The target is a helix-turn-helix protein from Eggerthellaceae, possibly a single domain of it: MREMTPTALSKYREARGMNRSDLARATGMQAGTIAWIETGRFVPYPSQLQKIADALDVDDPESLLAEIHEMQATS

The starting antibody Fv, numbered sequentially along its heavy chain (HC) and light chain (LC), is: VH: QVQLVQSGAEVKKPGASVKVSCKGSGYTFAIYFIHWVRQAPGQRLEWIGEILPGYRDTKYNQKFKGRVTLTVDISASTAYMELSSLRSEDTAVYYCARRDGNPNLEIWGQGTLVTVSS VL: DVVMTQSPLSLPVTPGEPASISCRSSQSLIVSSGRNALNWYLQKPGQSPQLLIYGASNRFSGVPDRFSGSGSGTDFTLKISRVEAEDVGVYYCMQHYDLPLTFGQGTKVEIK

Computed backbone of the complex, before any changes:
Amino acid sequence: MREMTPTALSKYREARGMNRSDLARATGMQAGTIAWIETGRFVPYPSQLQKIADALDVDDPESLLAEIHEMQATS
Amino acid sequence: QVQLVQSGAEVKKPGASVKVSCKGSGYTFAIYFIHWVRQAPGQRLEWIGEILPGYRDTKYNQKFKGRVTLTVDISASTAYMELSSLRSEDTAVYYCARRDGNPNLEIWGQGTLVTVSS
Amino acid sequence: DVVMTQSPLSLPVTPGEPASISCRSSQSLIVSSGRNALNWYLQKPGQSPQLLIYGASNRFSGVPDRFSGSGSGTDFTLKISRVEAEDVGVYYCMQHYDLPLTFGQGTKVEIK
Repeated sequence: MREMTPTALSKYREARGMNRSDLARATGMQAGTIAWIETGRFVPYPSQLQKIADALDVDDPESLLAEIHEMQATS
Repeated sequence: QVQLVQSGAEVKKPGASVKVSCKGSGYTFAIYFIHWVRQAPGQRLEWIGEILPGYRDTKYNQKFKGRVTLTVDISASTAYMELSSLRSEDTAVYYCARRDGNPNLEIWGQGTLVTVSS
Repeated sequence: DVVMTQSPLSLPVTPGEPASISCRSSQSLIVSSGRNALNWYLQKPGQSPQLLIYGASNRFSGVPDRFSGSGSGTDFTLKISRVEAEDVGVYYCMQHYDLPLTFGQGTKVEIK
């Protein structure tokens, strides 16, 4: 149940200097789907999460889905 | 409350196309993935694809590559599945289903029988 | 594609007795969190499928306690502790580890 809770994915992506379209291209996904993962509205299939982790050079894919408080602090 | 209501049964000839509609109500249509699944007589359920209505992002089962198109009309809260170059083996009940954030297909339409016969 | 295999395909059961349905996947469905990308659905006669179990073992809202799911990796089981008349229908497992989403063949549960 991760609806409306931002995930750490945006921080990892931005740390690599990638926009959502860059990540979508690197993973065979679409930018809208990346946006939904970042807002917590969509839990990616495990195979997709692994592709994202590989593209961002992250060892633990679950780290990408960790909740972040920055977005919740503003709401 | 939350509902998916599909268009009525269709009878088609081989080589034709069919477009099945799926109208969502009782929730914010644009922010939930809609999946399409079919069931031929005596066969297992078969996933066709998914669409995120707000962005129109799609994924398709490669089995249907080139023959299926998923679209939406946000203002009508309606998703569409169009299947072209119909064959007799495309005879099936076609379902739309909505997921939450997890890939749990929780809400299903009533199904649309498409019969393809010469 | 991930292949899902169910057994038995037909399961006649006396009312009040237990039922057990097996589902095997062609690859492990364990995600890094330790959960399993496996759901169970019931399709009652003349109806659309309905979600029963998600994550291999979690009952969906409104699903009676007599339904339980277990298993991990490639082998999964759905149990009904005491079958009731309303439990008649076809039970499907579905994997959501990788696309395309794939279902088992179905297990038809019948009374008597």

All structures and binding outcomes described here are computational predictions rather than measurements.

The first round makes HC Leu52→Met in CDR-H2, where the leucine rests against target Trp36. When this substitution is introduced, predicted binding holds steady, and the starting sequence remains the working design. Methionine also reaches target Gly32 and Thr33, but HC Ile31 loses its hold on target Trp36, so gains and losses may cancel.

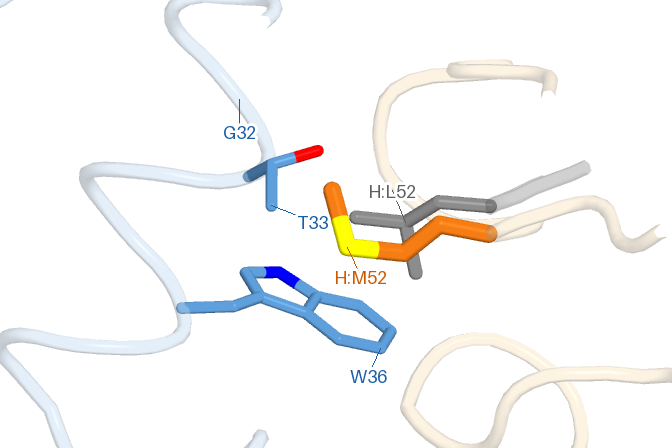
HC Leu52→Met beside target Gly32, Thr33 and Trp36, with the old side chain in gray, the new one in orange and target residues in blue. Each close-up shows one of several predicted models, with close polar atoms joined by dashes; only those that persist from model to model count as bonds in the text.

Round two tests LC Val31→Trp in CDR-L1, at a valine that contacts target Pro46. The modelled effect on binding is neutral, and valine is kept. The indole extends to target Val43 and Leu49, while HC Ile31 loses its backbone hydrogen bond to target Trp36. Covering more surface here seems to bring no net benefit.

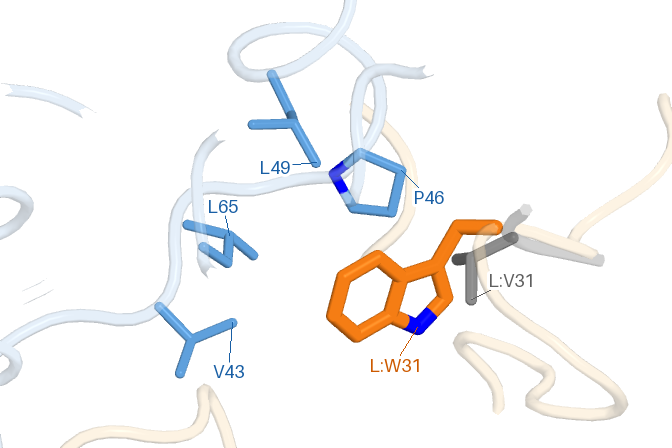
LC Val31→Trp with target Val43, Pro46, Leu49 and Leu65.

In round three, LC Leu99→Pro alters a CDR-L3 residue that lies against target Tyr45. Judged against the working design, it confers no appreciable change in predicted binding and is not adopted. Proline preserves the tyrosine contact, which suggests that a compact nonpolar residue suffices, although HC Ile31 and HC Lys59 lose hydrogen bonds to the target.

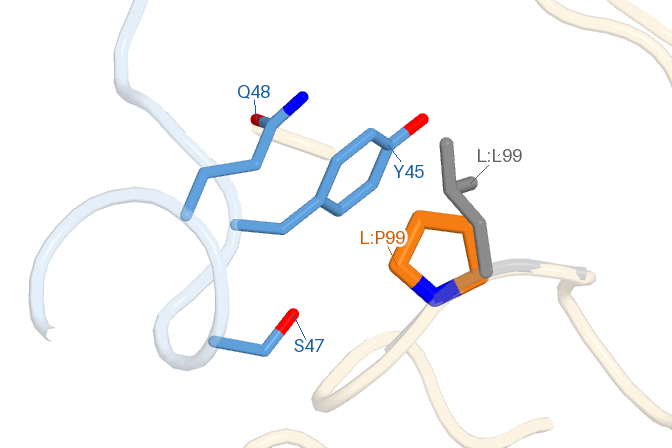
LC Leu99→Pro with target Tyr45, Ser47 and Gln48.

Round four combines HC Arg56→Tyr + LC Asp98→Thr. The CDR-H2 arginine has no stable contact with the target, whereas the CDR-L3 aspartate hydrogen-bonds to target Ser47. The expectation is that the pair greatly weakens binding, and it is discarded. No reliable bound arrangement emerges. Aspartate often suits a serine near the start of a helix, so its removal is a plausible cause, but neither substitution is tested alone.

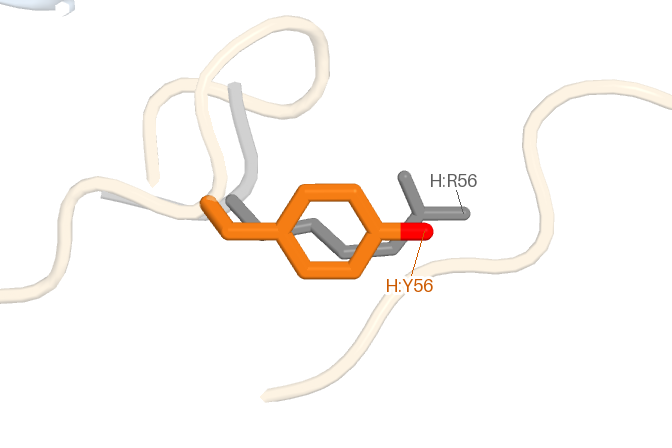
HC Arg56→Tyr laid onto the earlier design's pose, with no target residue near enough to be drawn.

Round five makes HC Pro103→Gly in CDR-H3, where the proline ring sits against target Tyr45. This variant is predicted to bind far less tightly than the working design, so proline stays. The complex can no longer be placed with confidence. Glycine removes both a nonpolar surface and a restraint on the loop backbone, and either loss could be responsible.

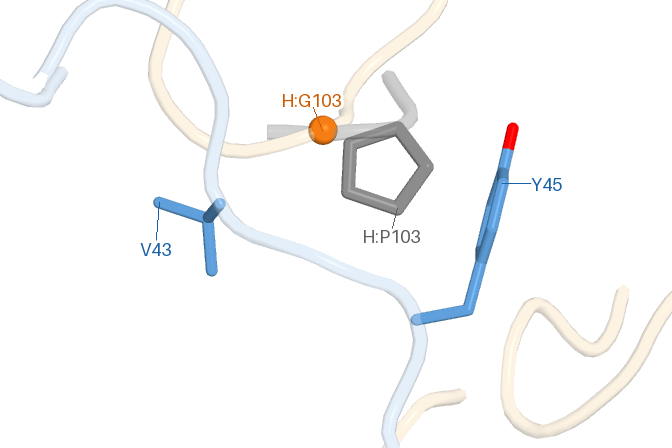
HC Pro103→Gly with target Val43 and Tyr45.

Round six introduces HC Tyr32→Asp in CDR-H1, replacing a residue with no persistent target contact. The result is a better predicted binder, which becomes the working design. The aspartate makes no steady contact in this model either, so direct contacts do not explain the gain. One possibility is that negative charge suits a loop lying near target Arg41.

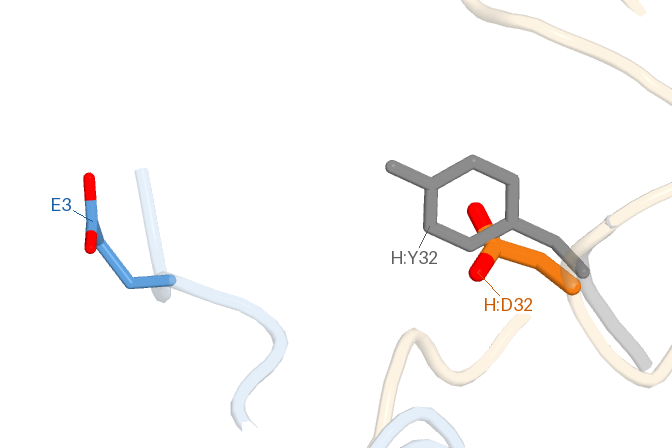
HC Tyr32→Asp with target Glu3.

Round seven pairs HC Arg99→Leu + LC Ala37→Met. The CDR-H3 arginine lies against target Phe42 and hydrogen-bonds to target Tyr45 and the Val43 backbone, while the CDR-L1 alanine only grazes target Pro46. When the pair enters the working design, predicted binding declines sharply, and it is rejected. The variant has no dependable pose. Leucine cannot supply the arginine's side-chain hydrogen bonds and methionine may crowd the interface, but these effects cannot be separated.

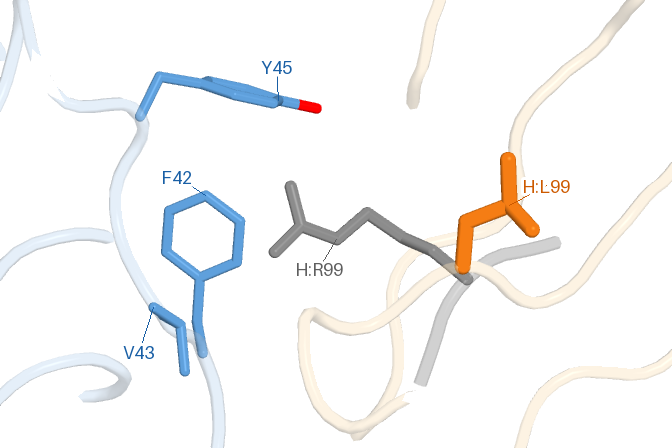
HC Arg99→Leu with target Phe42, Val43 and Tyr45.

Round eight tests HC Tyr55→Phe in CDR-H2, where the tyrosine covers Gly32, Ala35 and Trp36 on a target helix. The computed effect on binding is unfavorable, and tyrosine is retained. Phenylalanine still meets target Gly32 and Trp36 but not Ala35, suggesting that the hydroxyl adds useful reach in this setting.

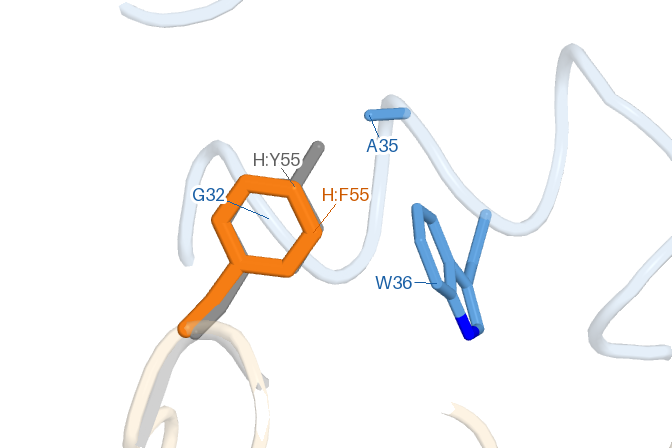
HC Tyr55→Phe with target Gly32, Ala35 and Trp36.

In round nine, LC His96→Met replaces a CDR-L3 histidine that abuts target Tyr45. Relative to the working design, it confers diminished predicted binding and is dropped. The modelled pose is too uncertain to assign new contacts. A flat, polar ring may fit beside the target tyrosine better than a flexible thioether does.

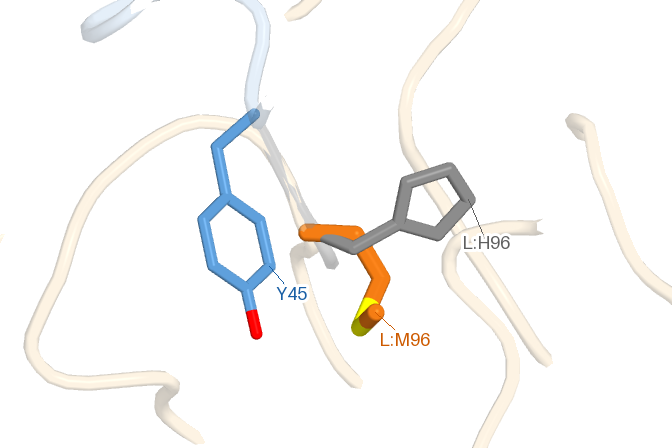
LC His96→Met with target Tyr45.

Round ten makes HC Tyr55→Phe + LC Tyr97→Trp. The HC tyrosine touches target Gly32, Ala35 and Trp36, while the LC tyrosine, in CDR-L3, leans on target Pro46 and bonds through its backbone to target Ser47. The pair is expected to leave binding about unchanged and is not carried forward. Tryptophan keeps the backbone bonds and adds packing against target Ser47, and the phenylalanine again misses target Ala35. Because HC Phe55 alone is unfavorable in this same design, the larger LC ring may be compensating for it.

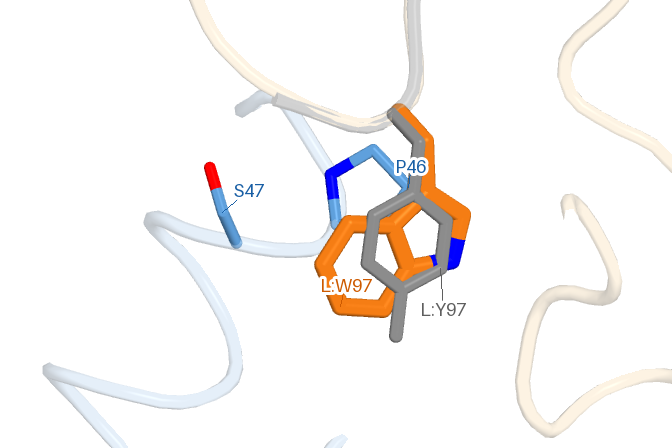
LC Tyr97→Trp with target Pro46 and Ser47.

Round eleven combines HC Ile31→Glu + HC Gly101→Arg. The CDR-H1 isoleucine touches target Trp36 and bonds to it through the backbone, and the CDR-H3 glycine shares a main-chain hydrogen bond with target Val43. The variant is predicted to bind more tightly than the working design and takes its place.

The glutamate forms a salt bridge and a backbone hydrogen bond with target Arg41. The new arginine preserves the main-chain bond, lies along target Arg41 and Val43, and hydrogen-bonds to the backbone of target Gly40. Charge pairing and fuller coverage of this target loop probably outweigh the lost bond between HC Arg99 and target Tyr45, though neither substitution can be credited alone.

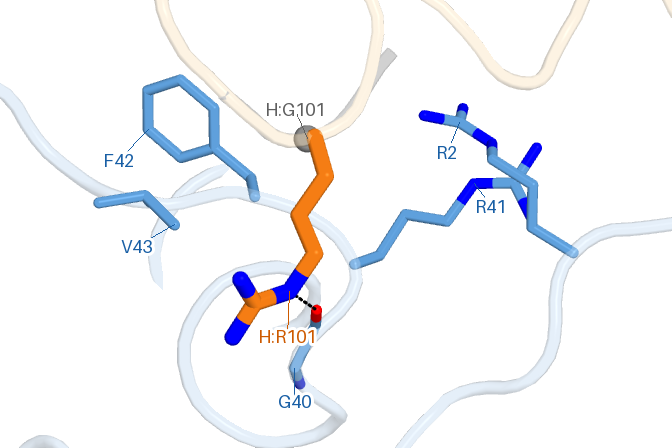
HC Gly101→Arg with target Arg2, Gly40, Arg41, Phe42 and Val43.

Round twelve introduces HC Asp57→Tyr + LC Leu99→Ile. The CDR-H2 aspartate touches target Gln30 and hydrogen-bonds to target Gly32 and Thr33, and the leucine adjoins target Tyr45. The outcome is a worse predicted binder, which is set aside. Isoleucine keeps the leucine's contact, but the new tyrosine trades the aspartate's bonds for packing on target Trp36. HC Thr58 and HC Lys59 also lose hydrogen bonds, and HC Tyr55 shifts toward target Arg41. This rearrangement of CDR-H2 seems the likelier cause, although the pair leaves that unproven.

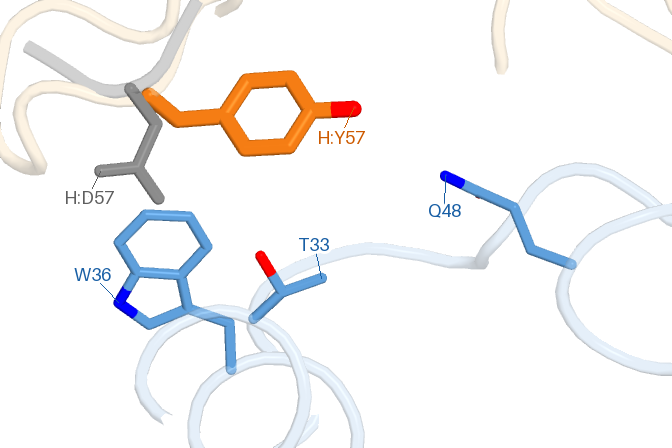
HC Asp57→Tyr with target Thr33, Trp36 and Gln48, the old binder laid onto the new pose.

Round thirteen tests HC Pro103→Met + LC Asp98→Thr, at residues that contact target Tyr45 and Ser47 respectively. With both introduced, predicted binding falls steeply, and the working design stands. No trustworthy complex is obtained. Both replacements of HC Pro103 thus accompany large losses, consistent with a need for its rigid ring, but LC Thr98 is also present in round four and may share the blame.

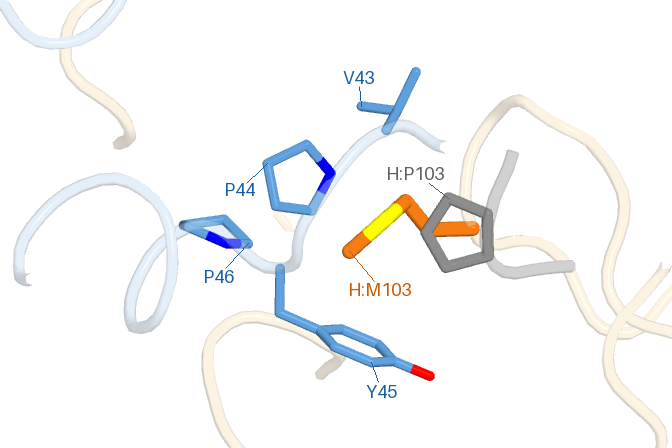
HC Pro103→Met with target Val43, Pro44, Tyr45 and Pro46.

Round fourteen makes HC Glu50→Phe + LC Leu101→Tyr, in CDR-H2 and CDR-L3. Both original residues touch target Tyr45, and the glutamate also hydrogen-bonds to it. The pair has essentially no effect on computed binding and is not kept. Phenylalanine scarcely reaches target Tyr45, but LC Tyr101 and HC Arg99 now hydrogen-bond to it, so new polar partners may be making up for the old one.

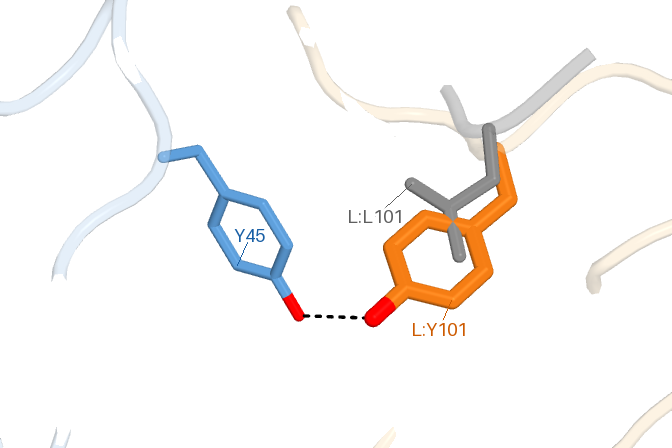
LC Leu101→Tyr with target Tyr45.

Round fifteen alters neighbors in CDR-H2 with HC Gly54→Tyr + HC Tyr55→Phe. The glycine has no lasting target contact, and the tyrosine rests on target Gly32 and Trp36. Judged against the working design, the pair confers greatly improved predicted binding, and both substitutions are carried forward.

HC Tyr54 now lies against target Trp36, and HC Phe55 keeps the contacts of its predecessor. Elsewhere, HC Leu52 reaches target Phe42, LC Val31 meets target Glu62 and LC Ser32 bonds to target Asp60, while HC Asp57 gives up its bonds to the target backbone. An added aromatic ring beside the target tryptophan is a plausible explanation, given that HC Phe55 alone is unfavorable in round eight. The two substitutions may nevertheless depend on each other.

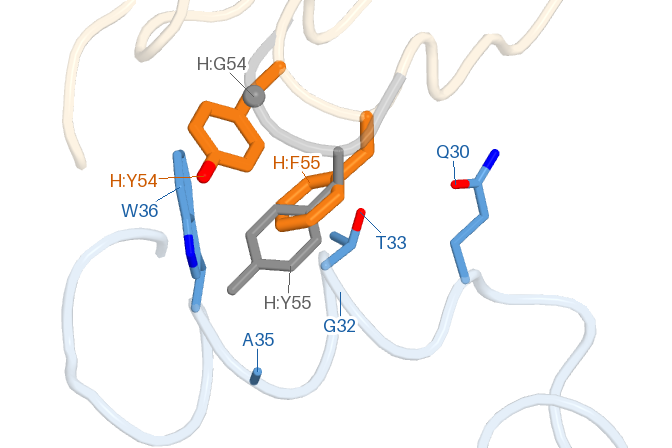
HC Gly54→Tyr + HC Tyr55→Phe with target Gln30, Gly32, Thr33, Ala35 and Trp36.

Round sixteen restores two starting residues with HC Phe55→Tyr + HC Arg101→Gly. The phenylalanine contacts target Gly32 and Trp36, and the arginine spans the target loop from Gly40 to Val43. The expectation is that this weakens binding, so neither reversion is adopted. Tyrosine regains target Ala35, but glycine keeps only the main-chain bond to target Val43. A salt bridge that HC Asp32 makes with target Arg41 in the working design also disappears. A looser grip on that loop probably contributes, although the change at HC position 55 may matter too.

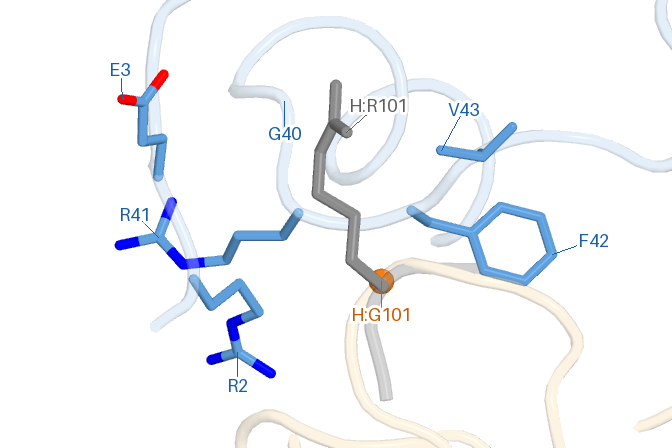
HC Arg101→Gly with target Arg2, Glu3 and the loop from Gly40 to Val43.

Round seventeen combines HC Arg101→Trp + LC Asp98→Asn, replacing the arginine along target Gly40 to Val43 and the aspartate bonded to target Ser47. This variant is predicted to bind far less tightly than the working design and is rejected. Tryptophan holds target Val43 but loses the rest of the loop, and LC Ser33 loses its bond to target Glu62. Asparagine preserves the contacts with target Ser47, which points toward the missing arginine, though the lost negative charge cannot be excluded as a cause.

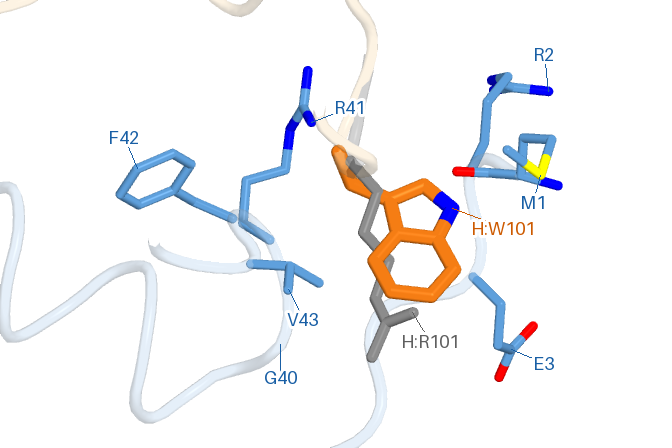
HC Arg101→Trp with target Met1 to Glu3 and Gly40 to Val43.

The best design overall is that of round fifteen, carrying HC Ile31→Glu + HC Tyr32→Asp + HC Gly54→Tyr + HC Tyr55→Phe + HC Gly101→Arg. It has a confidently modelled interface and is predicted to bind far better than the starting Fv. Its sequence is: VH: QVQLVQSGAEVKKPGASVKVSCKGSGYTFAEDFIHWVRQAPGQRLEWIGEILPYFRDTKYNQKFKGRVTLTVDISASTAYMELSSLRSEDTAVYYCARRDRNPNLEIWGQGTLVTVSS VL: DVVMTQSPLSLPVTPGEPASISCRSSQSLIVSSGRNALNWYLQKPGQSPQLLIYGASNRFSGVPDRFSGSGSGTDFTLKISRVEAEDVGVYYCMQHYDLPLTFGQGTKVEIK

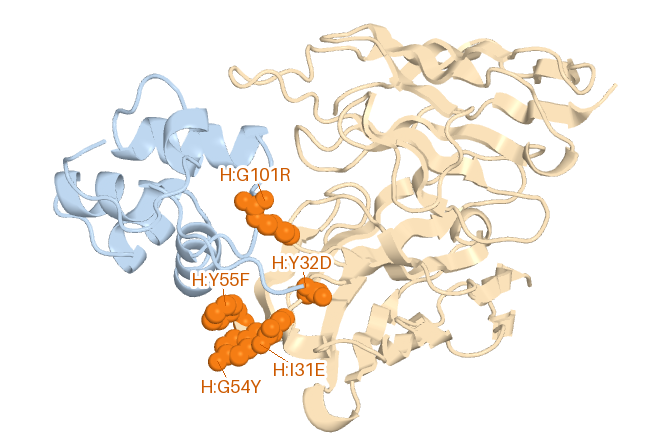
The whole final complex, with the target in pale blue, the binder in pale orange and side chains that differ from the start as orange spheres.

The predictions favor a binder that meets three neighboring parts of this target with different chemistry. The helix bearing target Trp36 suits aromatic and nonpolar side chains, namely HC Tyr54 and HC Phe55 together with HC Leu52, with the small, polar HC Asp57 bonding to target Thr33. The target loop from Gly40 to Val43 suits acidic residues around its Arg41, supplied by HC Glu31, HC Asp32 and HC Asp100, the latter two forming the salt bridges in the best design. Its backbone takes hydrogen bonds from the long side chains of HC Arg99 and HC Arg101. Target Tyr45 is best enclosed by the rings of HC Pro103 and LC His96, nonpolar residues such as LC Leu99, and a polar partner such as HC Glu50. At the edge, LC Tyr97 and LC Asp98 hold target Pro46 and Ser47, while LC Ser32, LC Ser33 and LC Arg35 meet the acidic target residues Asp60 and Glu62.

The predictions disfavor glycine at HC position 103, methionine at LC position 96 and HC Phe55 on its own. On the less direct evidence of paired substitutions, they also disfavor giving up the charged side chains of HC Asp57, HC Arg99, HC Arg101 or LC Asp98. Extra nonpolar reach at HC position 52 or LC position 31 brings no computed gain, so added contact alone is a poor guide to a better design.